An arginine, long, flexible and positively charged, marks the binding site on our target, a SUF system NifU family Fe-S cluster assembly protein from Chloroflexota.

The target sequence, possibly a single domain, is: MLDDLYQEIIMEHNRNPKNFGTINNPDVFNEAFNPLCGDSITVYFIFEDNKIKDLKFESQGCAISKASASLMTELLLNLDTDSATKTIQEFHKMITQNEENDYDEDLLGDSVALSNLSKYPNRIKCATMCWHAAKESIIDLNT

The starting minibinder, 69 residues long, is: NEKVREVIEEFKENRDDFEEDIEDGKYFILLDISQYLGDEALYEAIAQEVPNHDDIDDVIEVVEKEVSQ

Modelled complex:
């Protein structure tokens, strides 16, 4: 059973997503795609001095993918790339655990609302799409 | 609307997932339709009625009935 507070956070970010949109002439953009349902998400980055200066996303698909991207963009905006990479790693640790585990709730902020999707593998896949796209975008910047 | 009806049909197909976890089912059906249901008054009416039911089949039927009007 999902926590009531977590449910409210997910619903709010689905209905009123943060940083929803595109960036003209982004430094990097990447698309994550779920071939089973046709869901897609695109993340757009502007970096300045190895910090995420601007971050936007567009999505086509399920409510969880949109809410996850909204939560992610709030969390990663203004971080340097090393801190963003650590945050993405911590998110993946949280979302892949089947049992209660020691993850950094302060680092993850409101994205911990996604932690209780473990019973629903398709929702986990939706939740992780934007985080994979963000990871690839940081990798692309360094290459 | 066609995408809302697709949500309802998916829930009918997957109803067994929620028989023992009906509160999760109530949450997910509301979450999934909220993305496509543009009429806020209709959404709020559904969101206020869904919690009154303790059977996933009744929940699905209520949502289907309300969106068919």
């Amino acid at each position: 059973m999902l926590d009531d507070l977590y449910q409210e956070i997910i619903m709010e970010h689905n209905r009123n997503p943060k940083n929803f949109g595109t960036i003209n002439n982004p430094d990097v953009f990447n698309e994550a795609f779920n071939p089973l349902c046709g869901d897609s998400i695109t993340v757009y980055f502007i970096f300045e001095d190895n910090k995420i200066k601007d971050l936007k996303f567009e999505s086509q698909g399920c409510a969880i993918s949109k809410a996850s991207a909204s939560l992610m963009t709030e969390l990663l905006l203004n971080l340097d790339t090393d801190s963003a990479t650590k945050t993405i790693q911590e998110f993946h640790k949280m979302i892949t655990q089947n049992e209660e585990n020691d993850y950094d709730e302060d680092l993850l902020g409101d994205s911990v609302a996604l932690s209780n999707l473990s019973k629903y593998p398709n929702r986990i896949k939706c939740a992780t799409m934007c985080w994979h796209a963000a990871k690839e975008s940081i990798i692309d910047l360094n290459t | 609307n066609e995408k809302v009806r697709e949500v309802i049909e998916e829930f009918k197909e997957n109803r067994d997932d929620f028989e023992e976890d009906i509160e999760d089912g109530k949450y997910f059906i509301l979450l999934d339709i909220s993305q496509y249901l543009g009429d806020e008054a209709l959404y709020e009416a559904i969101a206020q009625e869904v919690p009154n039911h303790d059977d996933i089949d009744d929940v699905i039927e209520v949502v289907e009935k309300e969106v068919s009007q």

That arginine is R123. Nothing here is measured in a lab: structures are predicted, and each effect is judged from the modelled interface. Every variant makes substitutions in the best binder so far, the reference, and is compared with it.

## Position 10

What does E10→Q do in the binder's first helix? The predicted interaction stays about the same. Neither side chain makes steady contact with the target, so the starting design remains the reference.

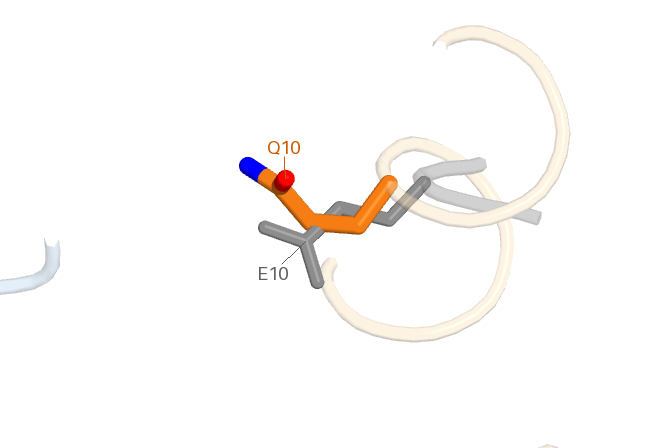
E10→Q has no target residue close enough to draw; close-ups show old side chains in gray, new ones in orange and target residues in blue. In every panel, a dashed line is a polar contact in that particular model; the text follows the consensus of the predictions, so the two can differ.

## Position 23

How does E23→F fare in the second helix? It underperforms badly in silico. The glutamate rests against target M1, while the phenylalanine variant cannot be placed reliably. That lone contact does not explain so large a loss.

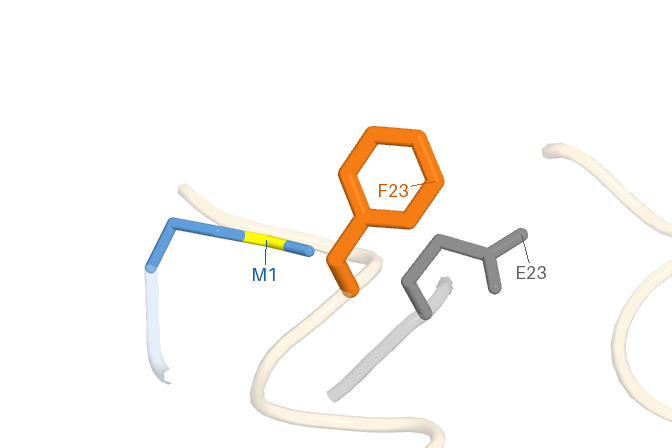
E23→F beside target M1.

## Position 31

What about L31→T, further along that helix? The modelled interaction gets much weaker, with no dependable pose. Leucine nestles among target I10, M11, N14, A63 and I64. Threonine, shorter and more polar, probably cannot fill this largely hydrophobic patch.

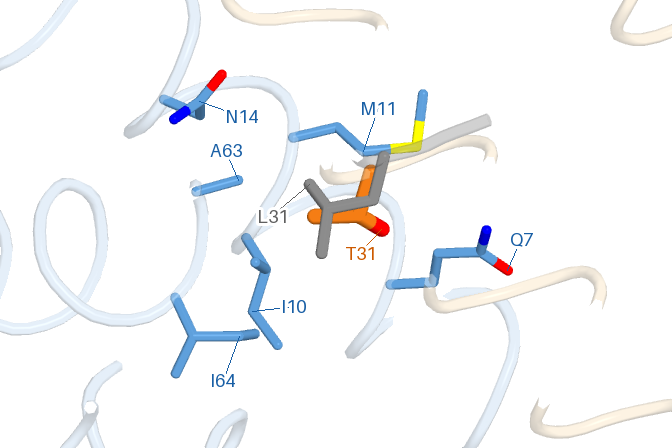
L31→T with target Q7, I10, M11, N14, A63 and I64.

## Position 35

What happens with Q35→N, in the following loop? This variant is predicted to bind better and becomes the reference. Like glutamine, asparagine touches target A63 and hydrogen-bonds to the G61 backbone, but it adds contact with target N14 and a hydrogen bond to K66. The shorter amide may fit this polar edge more closely.

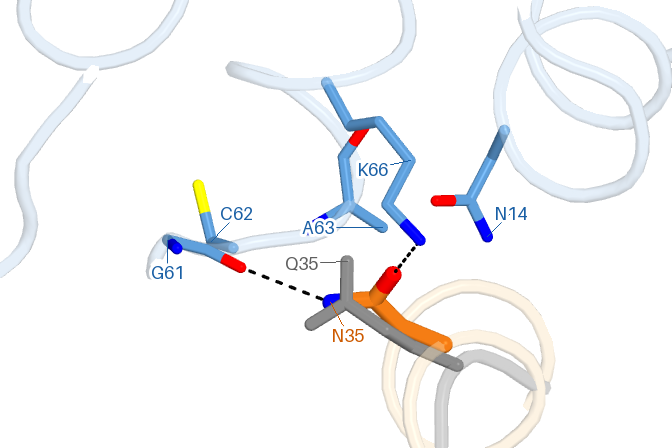
Q35→N with target N14, G61, C62, A63 and K66.

## Position 28

Where does F28→I take us, back in the second helix? The modelled interaction weakens, and the pose becomes uncertain. Phenylalanine lies against target L2, L117, Y120 and R123. Isoleucine is also hydrophobic, so the broad aromatic face is probably what is missed.

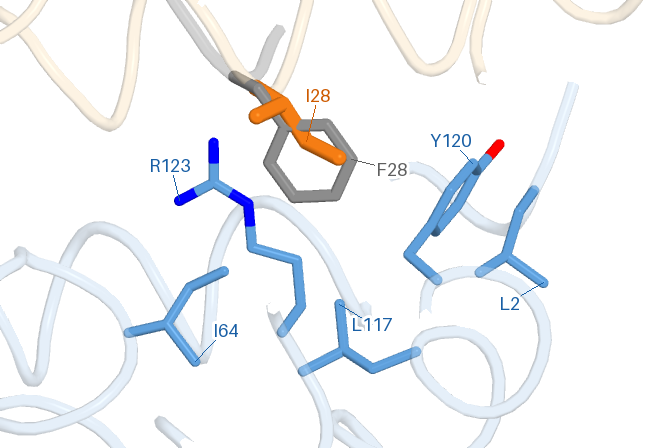
F28→I with target L2, I64, L117, Y120 and R123.

## Positions 28 and 40

And F28→A + E40→Y together? The pair is predicted to bind far worse, and no trustworthy pose emerges. Alanine removes the ring, while tyrosine replaces a third-helix glutamate that only grazes target R15. Losing the ring is a plausible cause, but the effects cannot be separated.

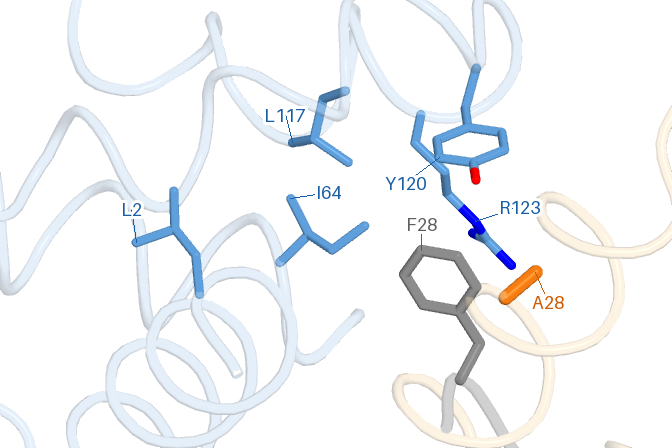
F28→A with target L2, I64, L117, Y120 and R123.

## Position 32

What follows from D32→F, in the second helix? A large drop in the predicted interaction, with no reliable placement. Aspartate forms a salt bridge with target R123, and a bulky, uncharged ring cannot supply that pairing.

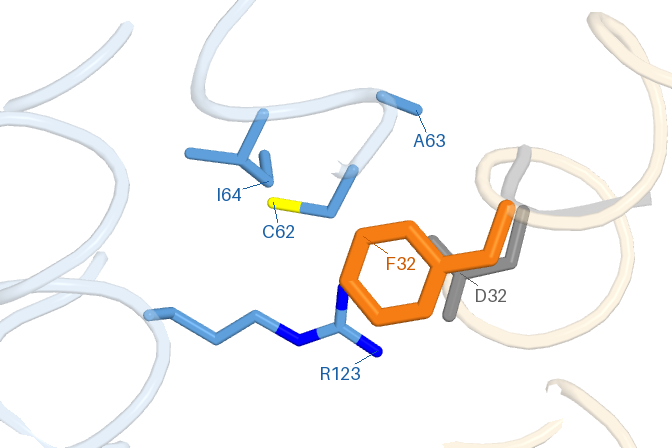
D32→F, laid onto the earlier design's pose, with target C62, A63, I64 and R123.

## Position 14

How does N14→E, in the binder's first helix, compare? It outperforms the reference in silico and is carried forward. The asparagine has no steady partner, whereas glutamate reaches target N122 and R123 and forms a salt bridge with the arginine, the likely source of the gain.

Binder D17 also comes to touch target Y120. Meanwhile, binder N35 trades its contacts with target G61, A63 and K66 for a hydrogen bond to target N14, so those earlier contacts appear dispensable.

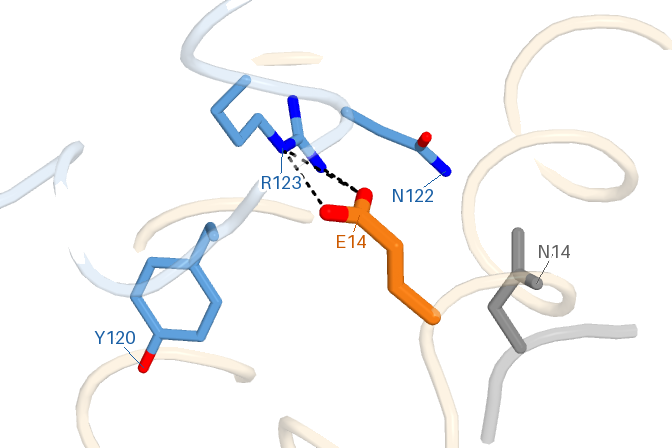
N14→E with target Y120, N122 and R123.

## Positions 32 and 35

What do we get from D32→S + N35→S? The modelled interaction becomes far weaker, and the pose is unsettled. Serine lacks the charge for the salt bridge to target R123, and at 35 may be too short to reach target N14. Either substitution, or both, could be responsible.

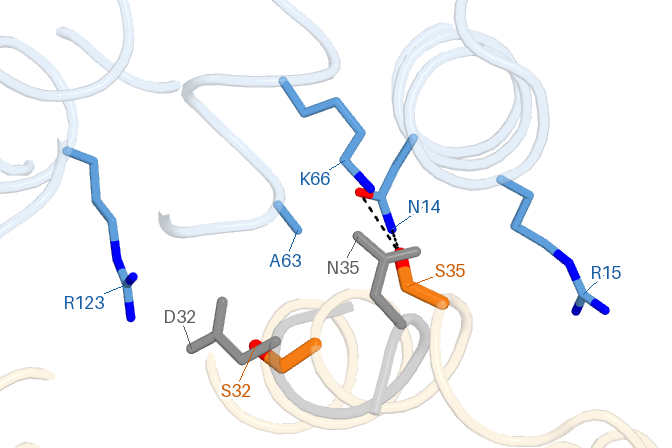
D32→S + N35→S with target N14, R15, A63, K66 and R123.

## Positions 17 and 27

How about D17→E + Y27→F, in the first and second helices? Predicted binding improves, and both substitutions enter the reference. E17 touches target Y120, as D17 does. Position 27 gives up a hydrogen bond to the target's Q7 backbone but now lies against L2 and I10 as well as Q7, while binder D21 gains contact with target M1. Better hydrophobic packing may help, though neither substitution is tested alone.

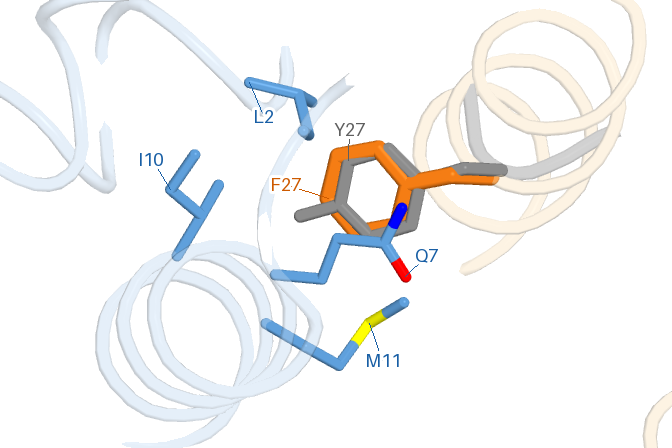
Y27→F with target L2, Q7, I10 and M11.

## Positions 4 and 32

What is the effect of V4→A + D32→E? The variant underperforms heavily in silico. Position 4, in the first helix, has no steady target contact either way, and E32 keeps the salt bridge to target R123. Binder E40 gains a bridge to target R15, but binder D21 leaves target M1 and F28 leaves target I64. These shifts do not clearly account for the size of the drop.

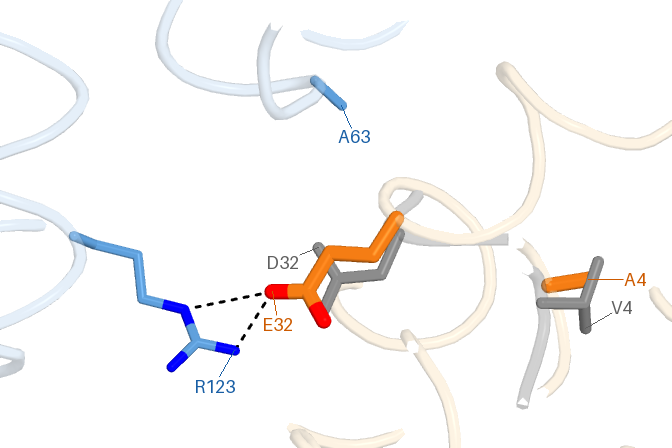
V4→A + D32→E with target A63 and R123.

## Position 32 again

What does D32→E do alone? It is predicted to bind worse. The longer side chain abandons target R123 for C62 and A63, hydrogen-bonding to the A63 backbone, and binder N35 shifts from target N14 to G61 and A63. Length seems to matter as well as charge. The milder loss also suggests that V4→A adds a cost in the pair, perhaps through the binder's fold.

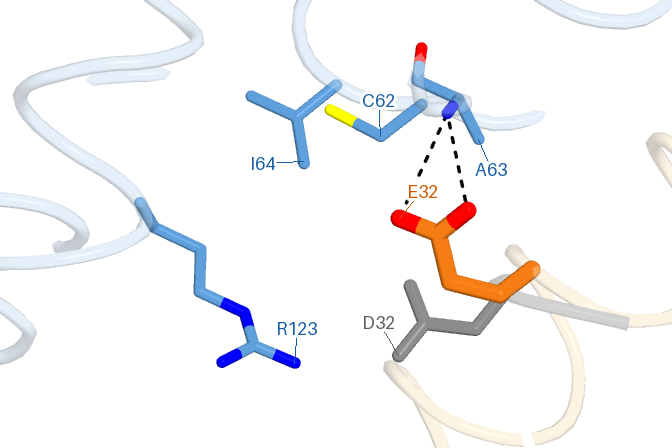
D32→E with target C62, A63, I64 and R123.

## Position 51

What comes of P51→E, in the third helix? The variant roughly matches the reference in silico and is not kept. Neither proline nor glutamate steadily touches the target.

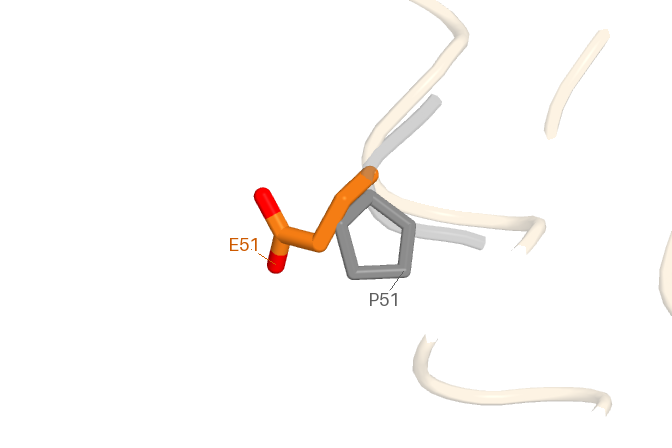
P51→E, with no target residue close enough to draw.

## Position 27

How does F27→N turn out? The modelled interaction gets weaker. Asparagine stays against target Q7, with a backbone hydrogen bond, but loses L2 and I10. Binder D21 and E23 also let go of target M1. A small polar group seems a poor replacement for a ring on this hydrophobic surface.

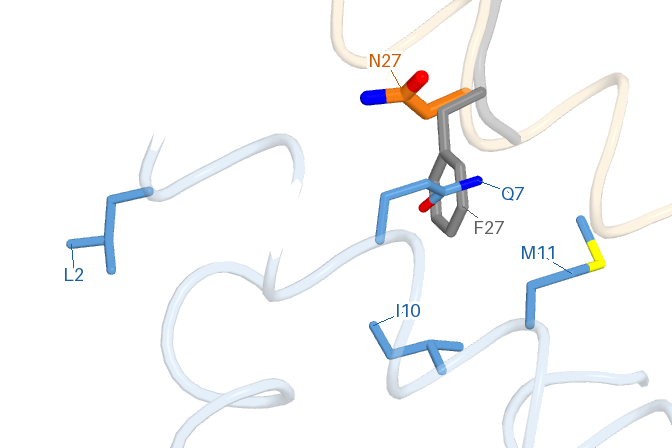
F27→N with target L2, Q7, I10 and M11.

## Position 28 again

What does F28→Y bring? The modelled interaction gets stronger, making this the new reference. The ring loses target L2 but keeps I64, L117, Y120 and R123, and tyrosine adds a hydrogen bond to target N116. Binder D24 also bonds to N116, while leaving target M1. The hydroxyl probably helps by finding a polar partner with the aromatic packing largely preserved.

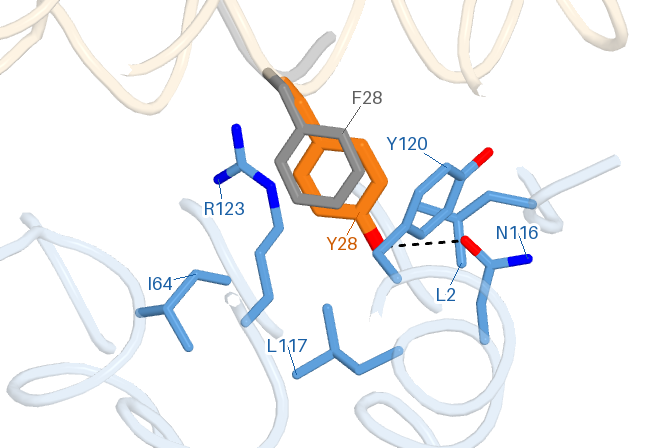
F28→Y with target L2, I64, N116, L117, Y120 and R123.

## Position 32 with Y28

How does D32→E fare in this new reference? It again underperforms in silico. Glutamate keeps the salt bridge to target R123, touches C62 and A63, and hydrogen-bonds to the backbone of A63 and I64. Binder E10 also pairs with the arginine, but binder E14 and Y28 lose their packing against it. The extra length may disturb the fit around R123 enough to outweigh the new bonds.

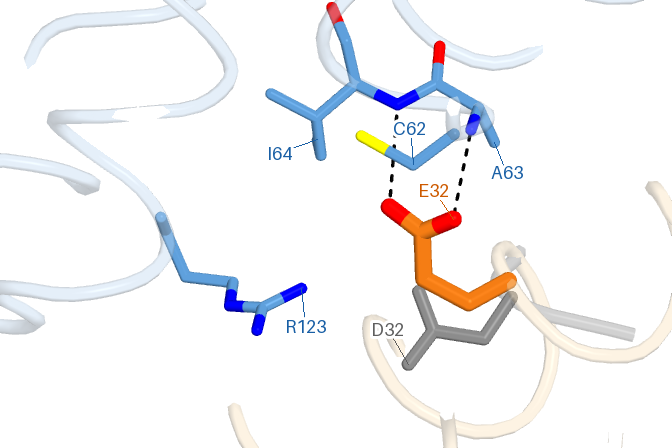
D32→E with target C62, A63, I64 and R123.

## Position 34

What happens with S34→Q, at the end of the second helix? Predicted binding gets worse. Serine hydrogen-bonds to target N14, whereas glutamine only brushes R15. Binder N35 also loses its bond to target N14, turning to G61 and A63. A short side chain probably suits this polar cluster better.

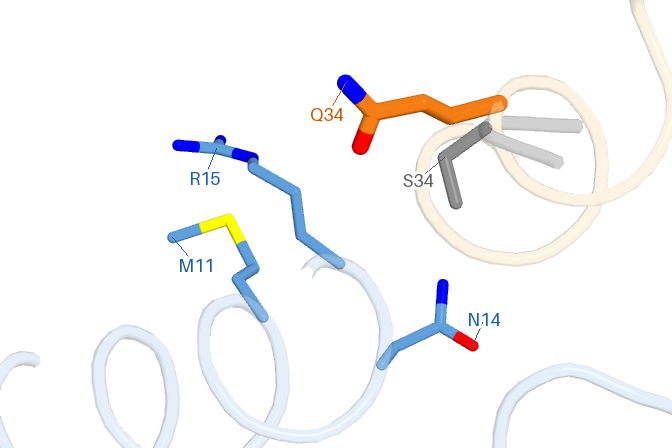
S34→Q with target M11, N14 and R15.

## Position 22

And I22→V, early in the second helix? The modelled interaction is essentially unchanged, and the reference stands. Neither residue holds a target contact, and binder D24 loses its hydrogen bond to target N116 at no evident cost.

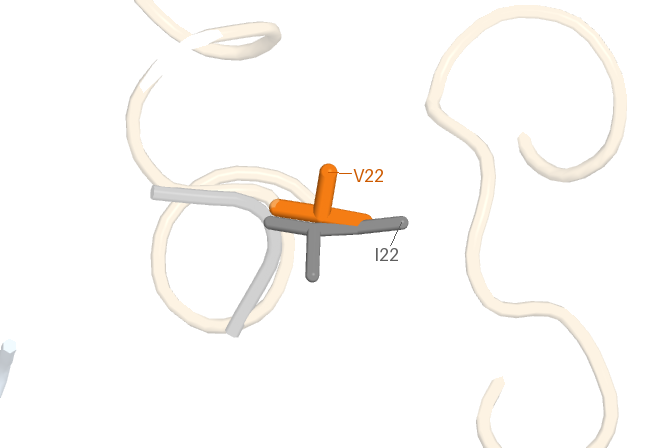
I22→V, with no target residue close enough to draw.

## What the target wants

Which design comes out best? The one carrying N14→E + D17→E + Y27→F + F28→Y + Q35→N, which is predicted to bind far better than the start, with a confidently modelled interface.

Its sequence is: NEKVREVIEEFKEERDEFEEDIEDGKFYILLDISNYLGDEALYEAIAQEVPNHDDIDDVIEVVEKEVSQ

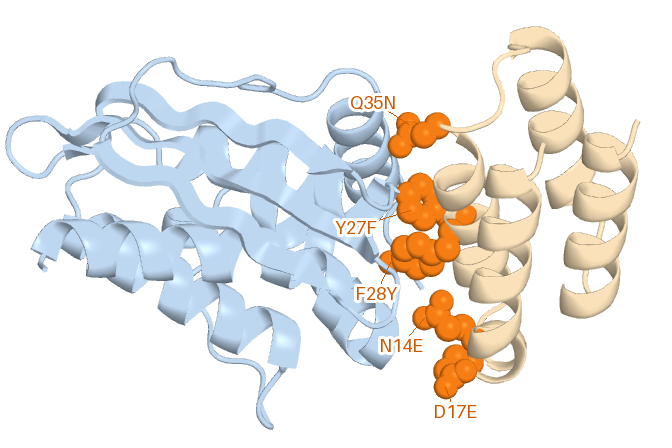
The final complex, with the target in pale blue, the binder in pale orange and side chains that differ from the start as orange spheres.

The predictions favor a hydrophobic centre on the binder's second helix: a ring at 27 against target L2 and I10, leucine at 31 between I10, M11 and I64, and an aromatic at 28, preferably tyrosine, which also bonds to target N116.

Around that centre they favor acidic side chains, with glutamate at 14 and specifically aspartate at 32 pairing with target R123. Binder E17, F18, D21, E23 and D24 cover the target's M1, L2, K119 and Y120, though most are not tested individually. Short polar residues at 34 and 35 suit target N14.

They argue against shrinking the side chains at 27, 28 or 31, putting phenylalanine at 23, lengthening 34, or altering the charge or reach of D32, even when the replacement makes extra contacts.